# Fitting a Nanobody to a Mixed Surface

How does a binder hold a surface that is part oil and part salt? Nonpolar side chains gain from being buried, while charged ones pay for any water they lose. Both kinds lie among the helices and loops of our target, the archaeal UPF0235 protein CMA22_04155.

Target sequence: MDVSSCIQKTLDGHLLIDIEVQPESKSSGITGFNDWRNRLSISVSAQAKDGKANQAVMHVLSKIFELNKSEIEIVSGHTSRMKKVKIIGAEPKEIIDYILHEVGA

Starting nanobody: QVQLQESGGGLVQAGGSLRLSCAASERTLSGYTIGWYRQAPGKEREFVATITFLGRIKYADSVKGRFTISRDNAKNTVYLQMNSLKPEDTAVYYCAAFRWRGGELITYWGQGTQVTVSS

Predicted complex (target, then binder):
Amino acid sequence: MDVSSCIQKTLDGHLLIDIEVQPESKSSGITGFNDWRNRLSISVSAQAKDGKANQAVMHVLSKIFELNKSEIEIVSGHTSRMKKVKIIGAEPKEIIDYILHEVGA
Amino acid sequence: QVQLQESGGGLVQAGGSLRLSCAASERTLSGYTIGWYRQAPGKEREFVATITFLGRIKYADSVKGRFTISRDNAKNTVYLQMNSLKPEDTAVYYCAAFRWRGGELITYWGQGTQVTVSS
């Protein structure tokens, strides 16, 4: 399992994270890592309609990474379960270590 | 389980400095947000400072410019440098570790260390 494969650092110092979203779940949070697609699996309780899942993903990630809403942005996949999320000014190592502790244990 | 131990407290004269340490045993603090809180006799526990696992720092207004929080993940330790101490800083200081896990915010508290600032 290589969780770093879902993370890219941009030239301007931001992080891009590839995620896969499971909507209409009973719980919210990180549920695993998809080795086949190299994506972090995220569950949300919101429906997969009218941007509700996108808002829930933003909320869940802001809580998990303890970031303000202005520090997180969905940059692609707005109508797809496969999304790319930007995090302002974060170092890959800290997020990789966090994900490893969450899913590798 | 994360077990947290504060150290570095004691008696100091006003205007002095102390450095508190919060060390974890059995598990790494990597991935945890660490906070310092304090409680004076007869008062509720109040926020002092936090440092997130991504390096975001926040301070209570009452300590800005005097206190500095830092973390050293290699040593599994978080520090609170307290300068220009005042009698109103007298309290038991607690460190706490926070982590979002499985839809819950998991919190561990240390036992506390006494800081007494004499005039």

Every structure and binding outcome here is computed, and none is measured. Each candidate is built from the current lead, the best design so far, and compared with it. Mutations are always in the binder, whose recognition loops are CDR1, CDR2 and CDR3. Numbering runs sequentially along each chain and follows no antibody scheme.

## 1. R101E

Problem: The starting design has no reliable pose, so the partners of its CDR3 residue R101 are unknown. Would R101E be expected to raise or lower binding?

Solution: Lower it, most likely. The candidate cannot be placed reliably either, so contacts cannot explain the cost of reversing this charge. R101 stays.

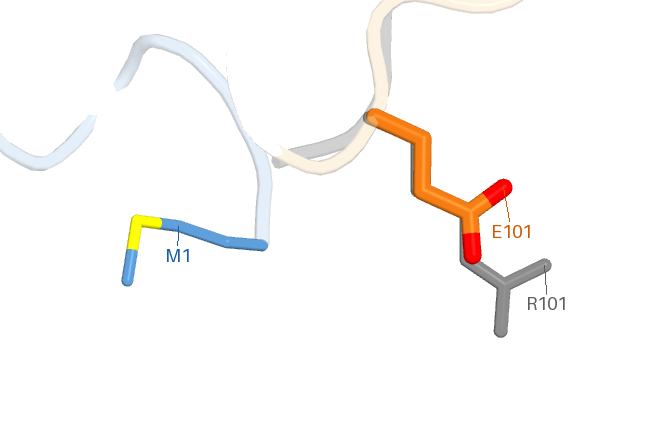
R101E near target M1, with the old binder laid onto the new pose, the old side chain gray, the new one orange and the target blue. Each close-up shows one of several predicted models, with close polar atoms joined by dashes; a bond that most other predictions lack is treated as absent in the text.

## 2. R56Y

Problem: In CDR2, R56 likewise has no assignable partner. Is predicted binding impaired by R56Y?

Solution: Yes, impaired. The pose remains uncertain, leaving no structural explanation, and the starting design is still the current lead.

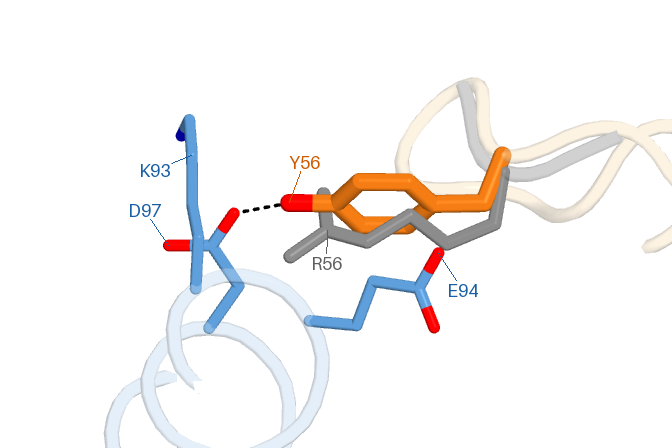
R56Y near target K93, E94 and D97, with the old binder laid onto the new pose.

## 3. F98T

Problem: The binder's F98 is a bulky CDR3 aromatic with unknown contacts. True or false: F98T would cost some binding.

Solution: False; predicted binding improves, and this becomes the current lead. A credible pose emerges, in which T98 only grazes target E66. The benefit may be indirect, with the smaller side chain letting CDR3 settle differently.

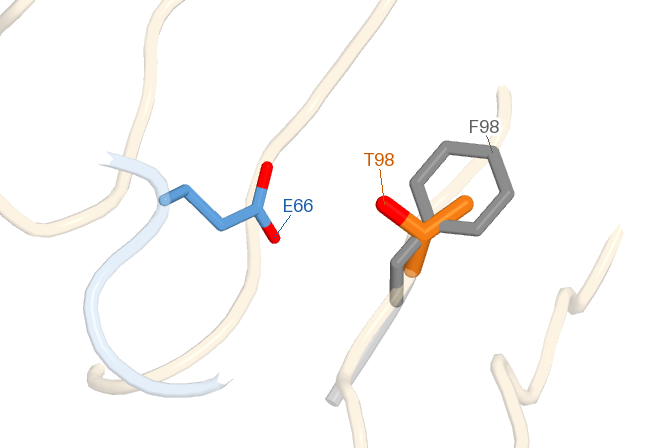
F98T beside target E66.

## 4. F53T, R56A and T98L

Problem: In CDR2, F53 rests on target F65 and Y98. R56 lies against target L67, forms a salt bridge with E71 and hydrogen-bonds to the backbone of I88 and G89. In CDR3, T98 grazes target E66. Should F53T, R56A and T98L together raise or lower binding?

Solution: Lower it sharply, the prediction says, and none is kept. The pose is no longer dependable. Stripping CDR2 of an aromatic ring and a charged anchor is a plausible cause, though T98L may contribute.

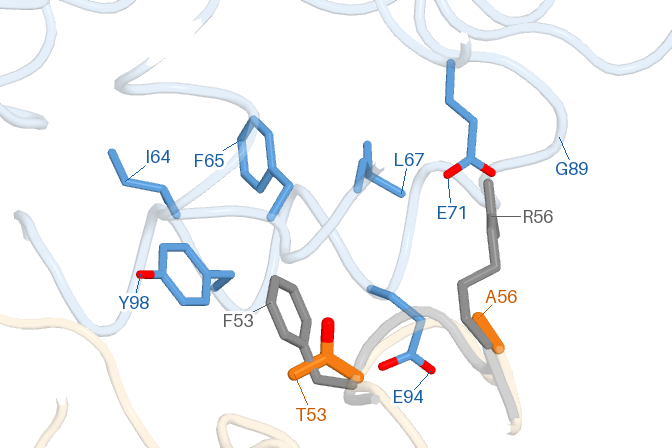
R56A and F53T laid onto the earlier design's pose, near target F65, L67, E71 and Y98.

## 5. L105T

Problem: L105 in CDR3 makes no lasting contact with the target. Is binding impaired by L105T?

Solution: Not at all; it is predicted to improve, and the mutation is carried forward. T105 also stays clear of the target, but binder W100 gains contact with target V60 and loses a backbone hydrogen bond to target Y98. This suggests a shift in the loop.

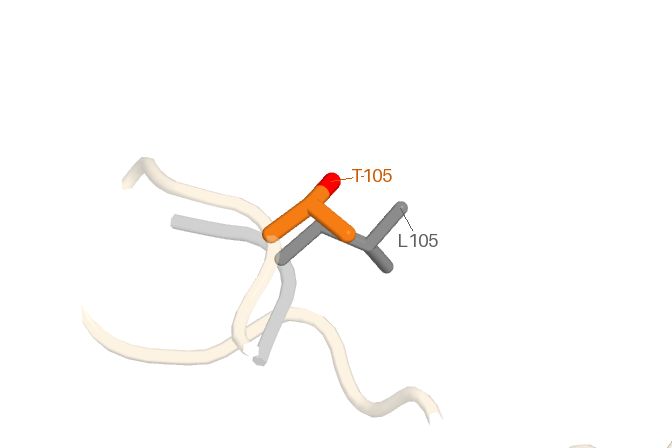
L105T, with no target residue close enough to draw.

## 6. S30G, T33S and L54I

Problem: In CDR1, S30 brushes target D97 and H101, while T33 rests on and hydrogen-bonds to target E66. In CDR2, L54 meets target F65, L67 and I95. True or false: S30G, T33S and L54I would cost binding.

Solution: True, predicted binding is lost, and the current lead stands. G30 brushes only target H101, S33 keeps just the hydrogen bond, and I54 meets only target L67. Binder N73 also loses its hydrogen bond to target E94, and binder R99 its packing against target Y98. Thinner packing may be responsible, but no single mutation can be blamed.

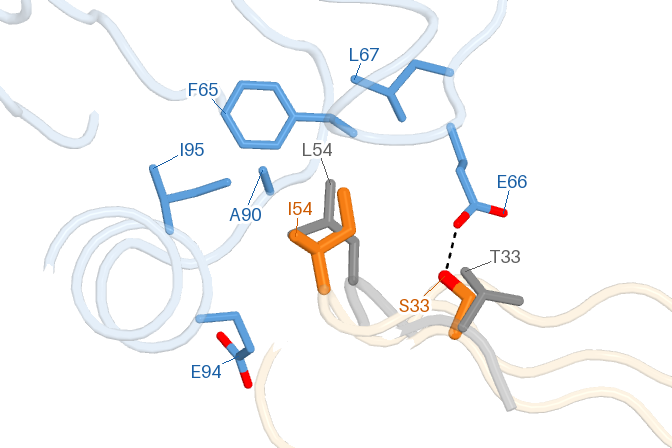
L54I and T33S near target F65, E66, L67 and I95.

## 7. G31V, F53I and R101S

Problem: G31 in CDR1 hardly reaches target Y98, F53 rests on target F65 and Y98, and R101 pairs with target E102. Would G31V, F53I and R101S be expected to raise or lower binding?

Solution: Raise it, most likely, and all three enter the current lead. V31 covers target Y98 and H101, and I53 adds target I64 to its predecessor's partners. S101 gives up the salt bridge, while binder N73 loses its bond to target E94 and binder R99 its packing against target Y98. The added nonpolar contact may outweigh these losses, though the mutations cannot be judged separately.

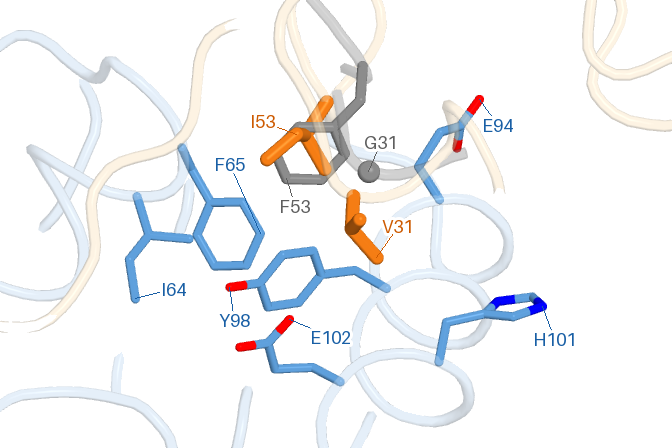
F53I and G31V near target I64, F65, Y98 and H101.

## 8. V31L and S101R

Problem: V31 lies on target Y98 and H101, and binder S101 has no stable partner. Is binding impaired by V31L with S101R?

Solution: No, modelled binding is enhanced, and both are kept. L31 extends its reach to target E102, and R101 restores the salt bridge to that same glutamate. The longer nonpolar side chain, the recovered charge pair or both could account for the gain.

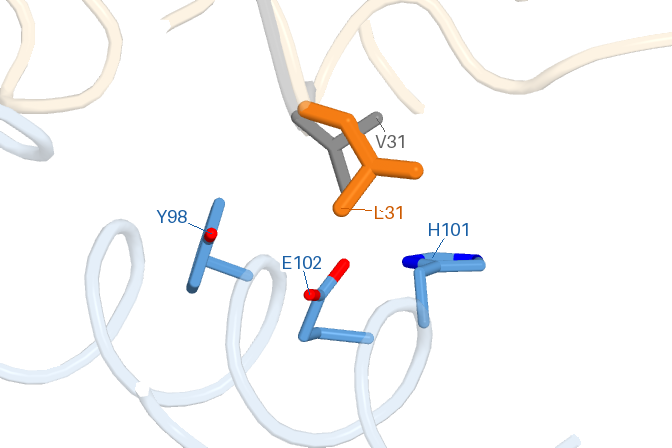
V31L beside target Y98, H101 and E102.

## 9. L54I

Problem: L54 now sits against target F65 and I95. True or false: L54I alone would cost the binder some binding.

Solution: True, predicted binding falls, so leucine stays. I54 touches the same residues, so the partners alone do not explain it. Isoleucine branches nearer the backbone, which may suit the loop or the available space less well.

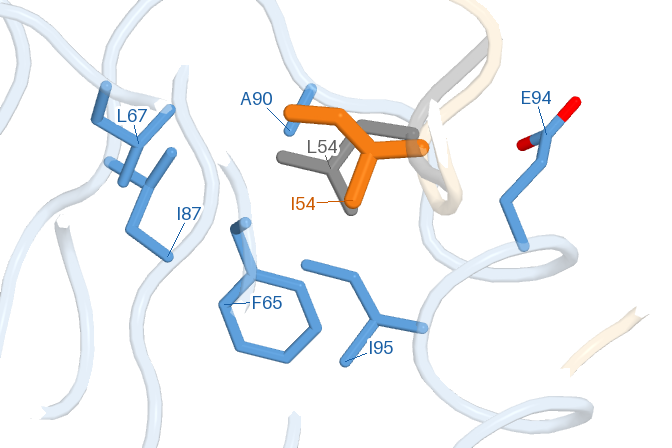
L54I among target F65, L67, A90 and I95.

## 10. L31F

Problem: L31 spans target Y98, H101 and E102. Relative to the current lead, should L31F raise or lower binding?

Solution: Lower it, by this prediction, and the candidate is set aside. F31 keeps target Y98 and H101 but trades E102 for D97, and binder S30 loses its hydrogen bond to target H101. The larger, flat ring seems to sit differently on the helix and disturb its neighbour.

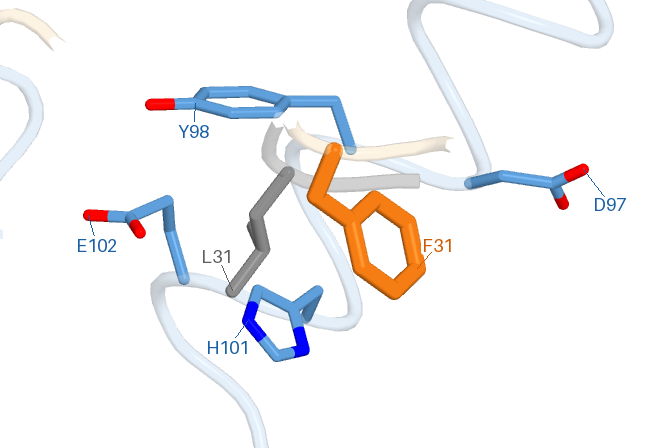
L31F beside target D97, Y98, H101 and E102.

## 11. W100R

Problem: W100 in CDR3 lies across target V60, K63 and I64. Is predicted binding impaired by W100R?

Solution: Yes, and tryptophan stays. R100 contacts target K63 and E66, forming a salt bridge with the latter, but leaves V60 and I64. A charge pair competing with water probably cannot repay the lost nonpolar contact.

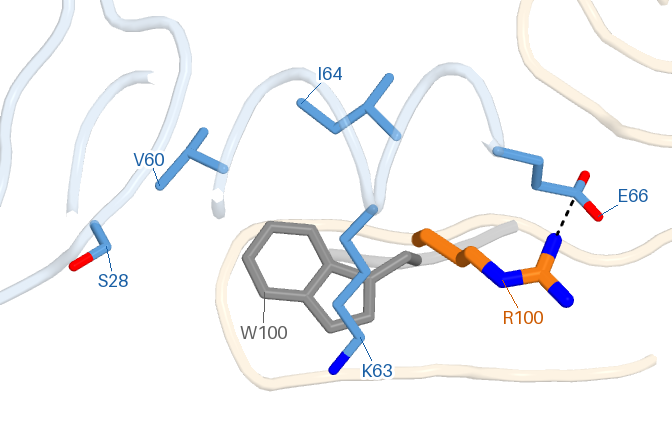
W100R near target V60, K63, I64 and E66.

## 12. L31P

Problem: Consider L31 again, resting on target Y98, H101 and E102. True or false: L31P would cost binding.

Solution: True, some is predicted to go, and the current lead holds. P31 touches target Y98 and H101 but misses E102, and the hydrogen bond from binder S30 to target H101 disappears. Proline's short reach and constrained backbone may both matter.

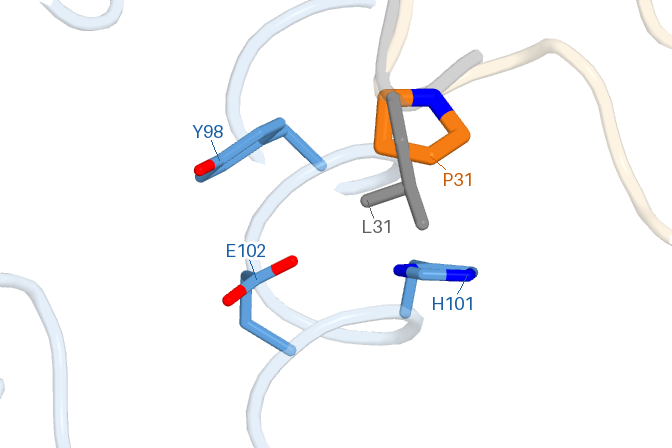
L31P beside target Y98, H101 and E102.

## 13. S30G, L31P and I53F

Problem: S30 hydrogen-bonds to target H101, L31 covers target Y98, H101 and E102, and I53 meets target F65 and Y98. Would S30G, L31P and I53F raise or lower binding?

Solution: Lower it greatly, in the model, so none is adopted. G30 has no lasting partner, P31 misses target E102, and F53 adds target E94 and I95. Binder L54 moves from target F65 and I95 to L67, A90 and E94, and binder T33 stops packing against target E66. The ring may displace L54 while CDR1 loosens, but these effects are not isolated.

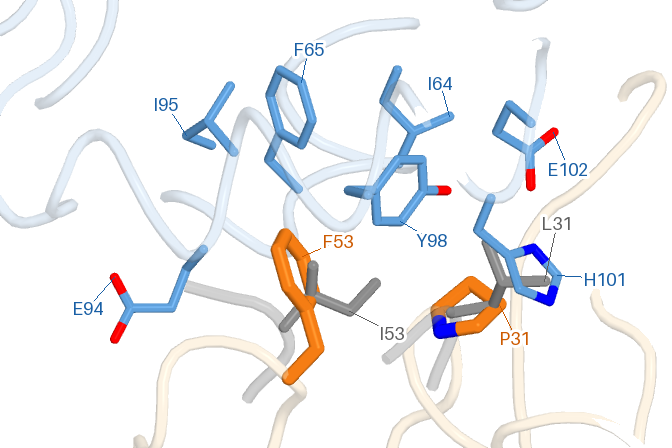
I53F and L31P near target F65, I95, Y98 and H101.

## 14. L31H

Problem: L31 presents pure hydrocarbon to target Y98, H101 and E102. Is binding impaired by L31H?

Solution: Yes, severely, according to the prediction, and leucine remains. With no trustworthy pose, there are no new contacts to inspect. Perhaps a polar ring is costly to bury here without a well-placed hydrogen-bond partner.

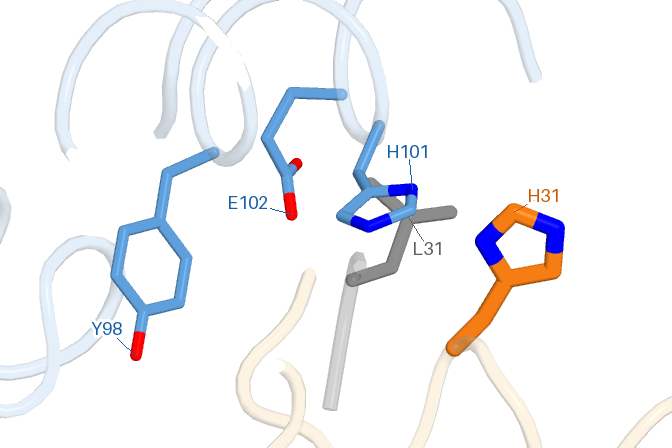
L31H with target Y98, H101 and E102.

## 15. L54F

Problem: L54 nestles against target F65 and I95. True or false: L54F would cost binding.

Solution: True, and the predicted loss is large, so the current lead is unchanged. F54 keeps those partners and adds target L15, L67, I87, A90 and E94. Touching more need not mean fitting better: the ring may crowd a space that suits leucine.

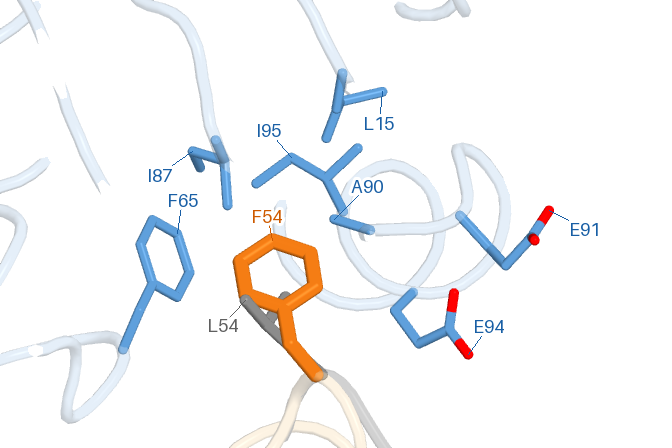
L54F among target L15, F65, I87, A90, E94 and I95.

## 16. R56L

Problem: R56 forms a salt bridge with target E71 and a hydrogen bond to the backbone of target I88. Would R56L be expected to raise or lower binding?

Solution: Lower it, most likely by a wide margin, and arginine stays. The candidate has no convincing pose. Leucine's side chain offers neither charge nor hydrogen-bond donors. The tyrosine and alanine tried earlier also lack the charge, which is consistent with R56 acting as a polar anchor.

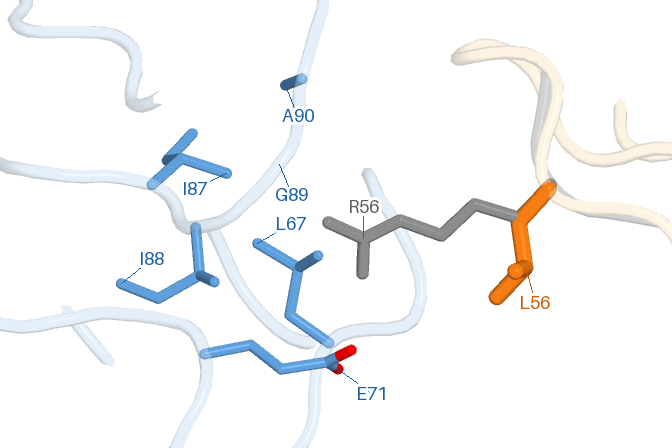
R56L laid onto the earlier design's pose, near target L67, E71, I88 and G89.

## 17. W100Y

Problem: W100 lays its indole ring on target V60, K63 and I64. Is binding impaired by W100Y?

Solution: No, predicted binding is roughly preserved, though without a gain the current lead keeps tryptophan. Y100 loses target V60 but still covers K63 and I64. Set beside the arginine result, this suggests that an aromatic face matters more than which ring supplies it.

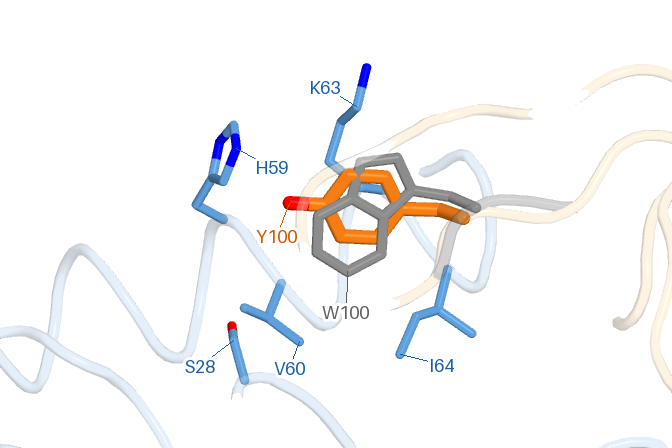
W100Y near target V60, K63 and I64.

## 18. S30R

Problem: S30 hydrogen-bonds to target H101. True or false: S30R would cost the binder some binding.

Solution: False; it is predicted to gain, and the candidate becomes the current lead. R30 lies along target D97 and H101 and forms a salt bridge with D97, while binder E26 and R27 also settle against H101. These additions apparently outweigh the nearby positive charge of target K93.

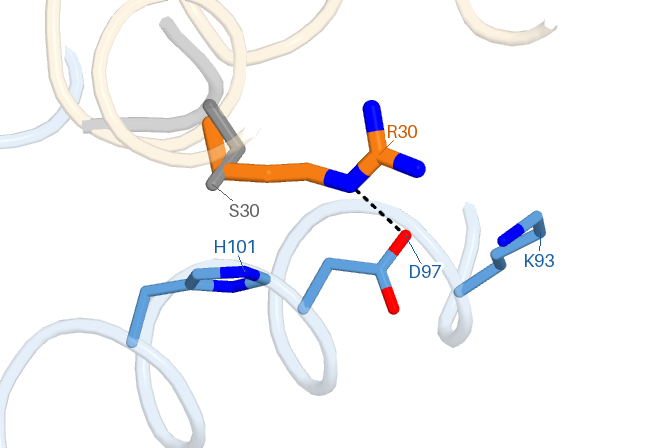
S30R beside target K93, D97 and H101.

## The resulting design

Candidate 18 is the best of the series, with a confidently modelled interface and far better predicted binding than the start. It carries S30R, G31L, F53I, F98T and L105T.

Final sequence: QVQLQESGGGLVQAGGSLRLSCAASERTLRLYTIGWYRQAPGKEREFVATITILGRIKYADSVKGRFTISRDNAKNTVYLQMNSLKPEDTAVYYCAATRWRGGETITYWGQGTQVTVSS

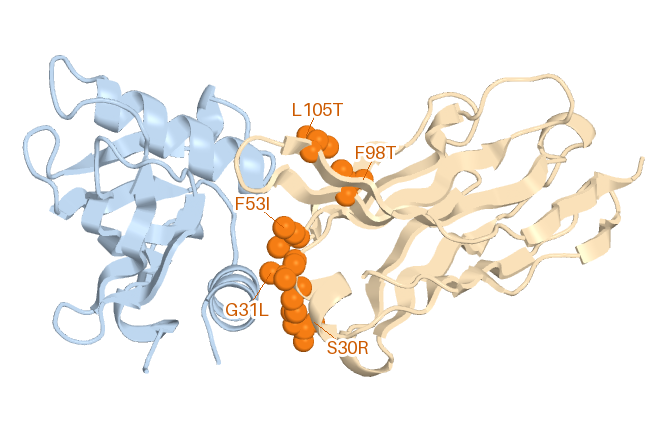
The whole final complex, with the target pale blue, the binder pale orange and the side chains that differ from the start as orange spheres.

## What does this target want?

The predictions favor closely fitted aliphatic side chains at the centre of the interface: leucine at binder position 31 against target Y98, H101 and E102, and leucine at 54 against target F65 and I95. Isoleucine at 53 sits on target F65 and Y98, although it is never tested alone. Binder position 100 favors an aromatic ring, tryptophan or tyrosine, over target K63 and I64.

Around that centre, they favor arginines that reach acidic partners: R56 to target E71 and the nearby backbone, R30 to target D97 and, on less direct evidence, R101 to target E102. Binder R99 also pairs with that glutamate, and binder T33 hydrogen-bonds to target E66, but their individual worth is untested. Threonine is favored at binder positions 98 and 105, probably through loop shape, since both make little or no contact.

The predictions argue against phenylalanine, histidine or proline at binder position 31, isoleucine or phenylalanine at 54, replacing R56, glutamate at 101, and trading the ring at 100 for a salt bridge. They favor a side chain that fits its place over one that merely touches more of the target.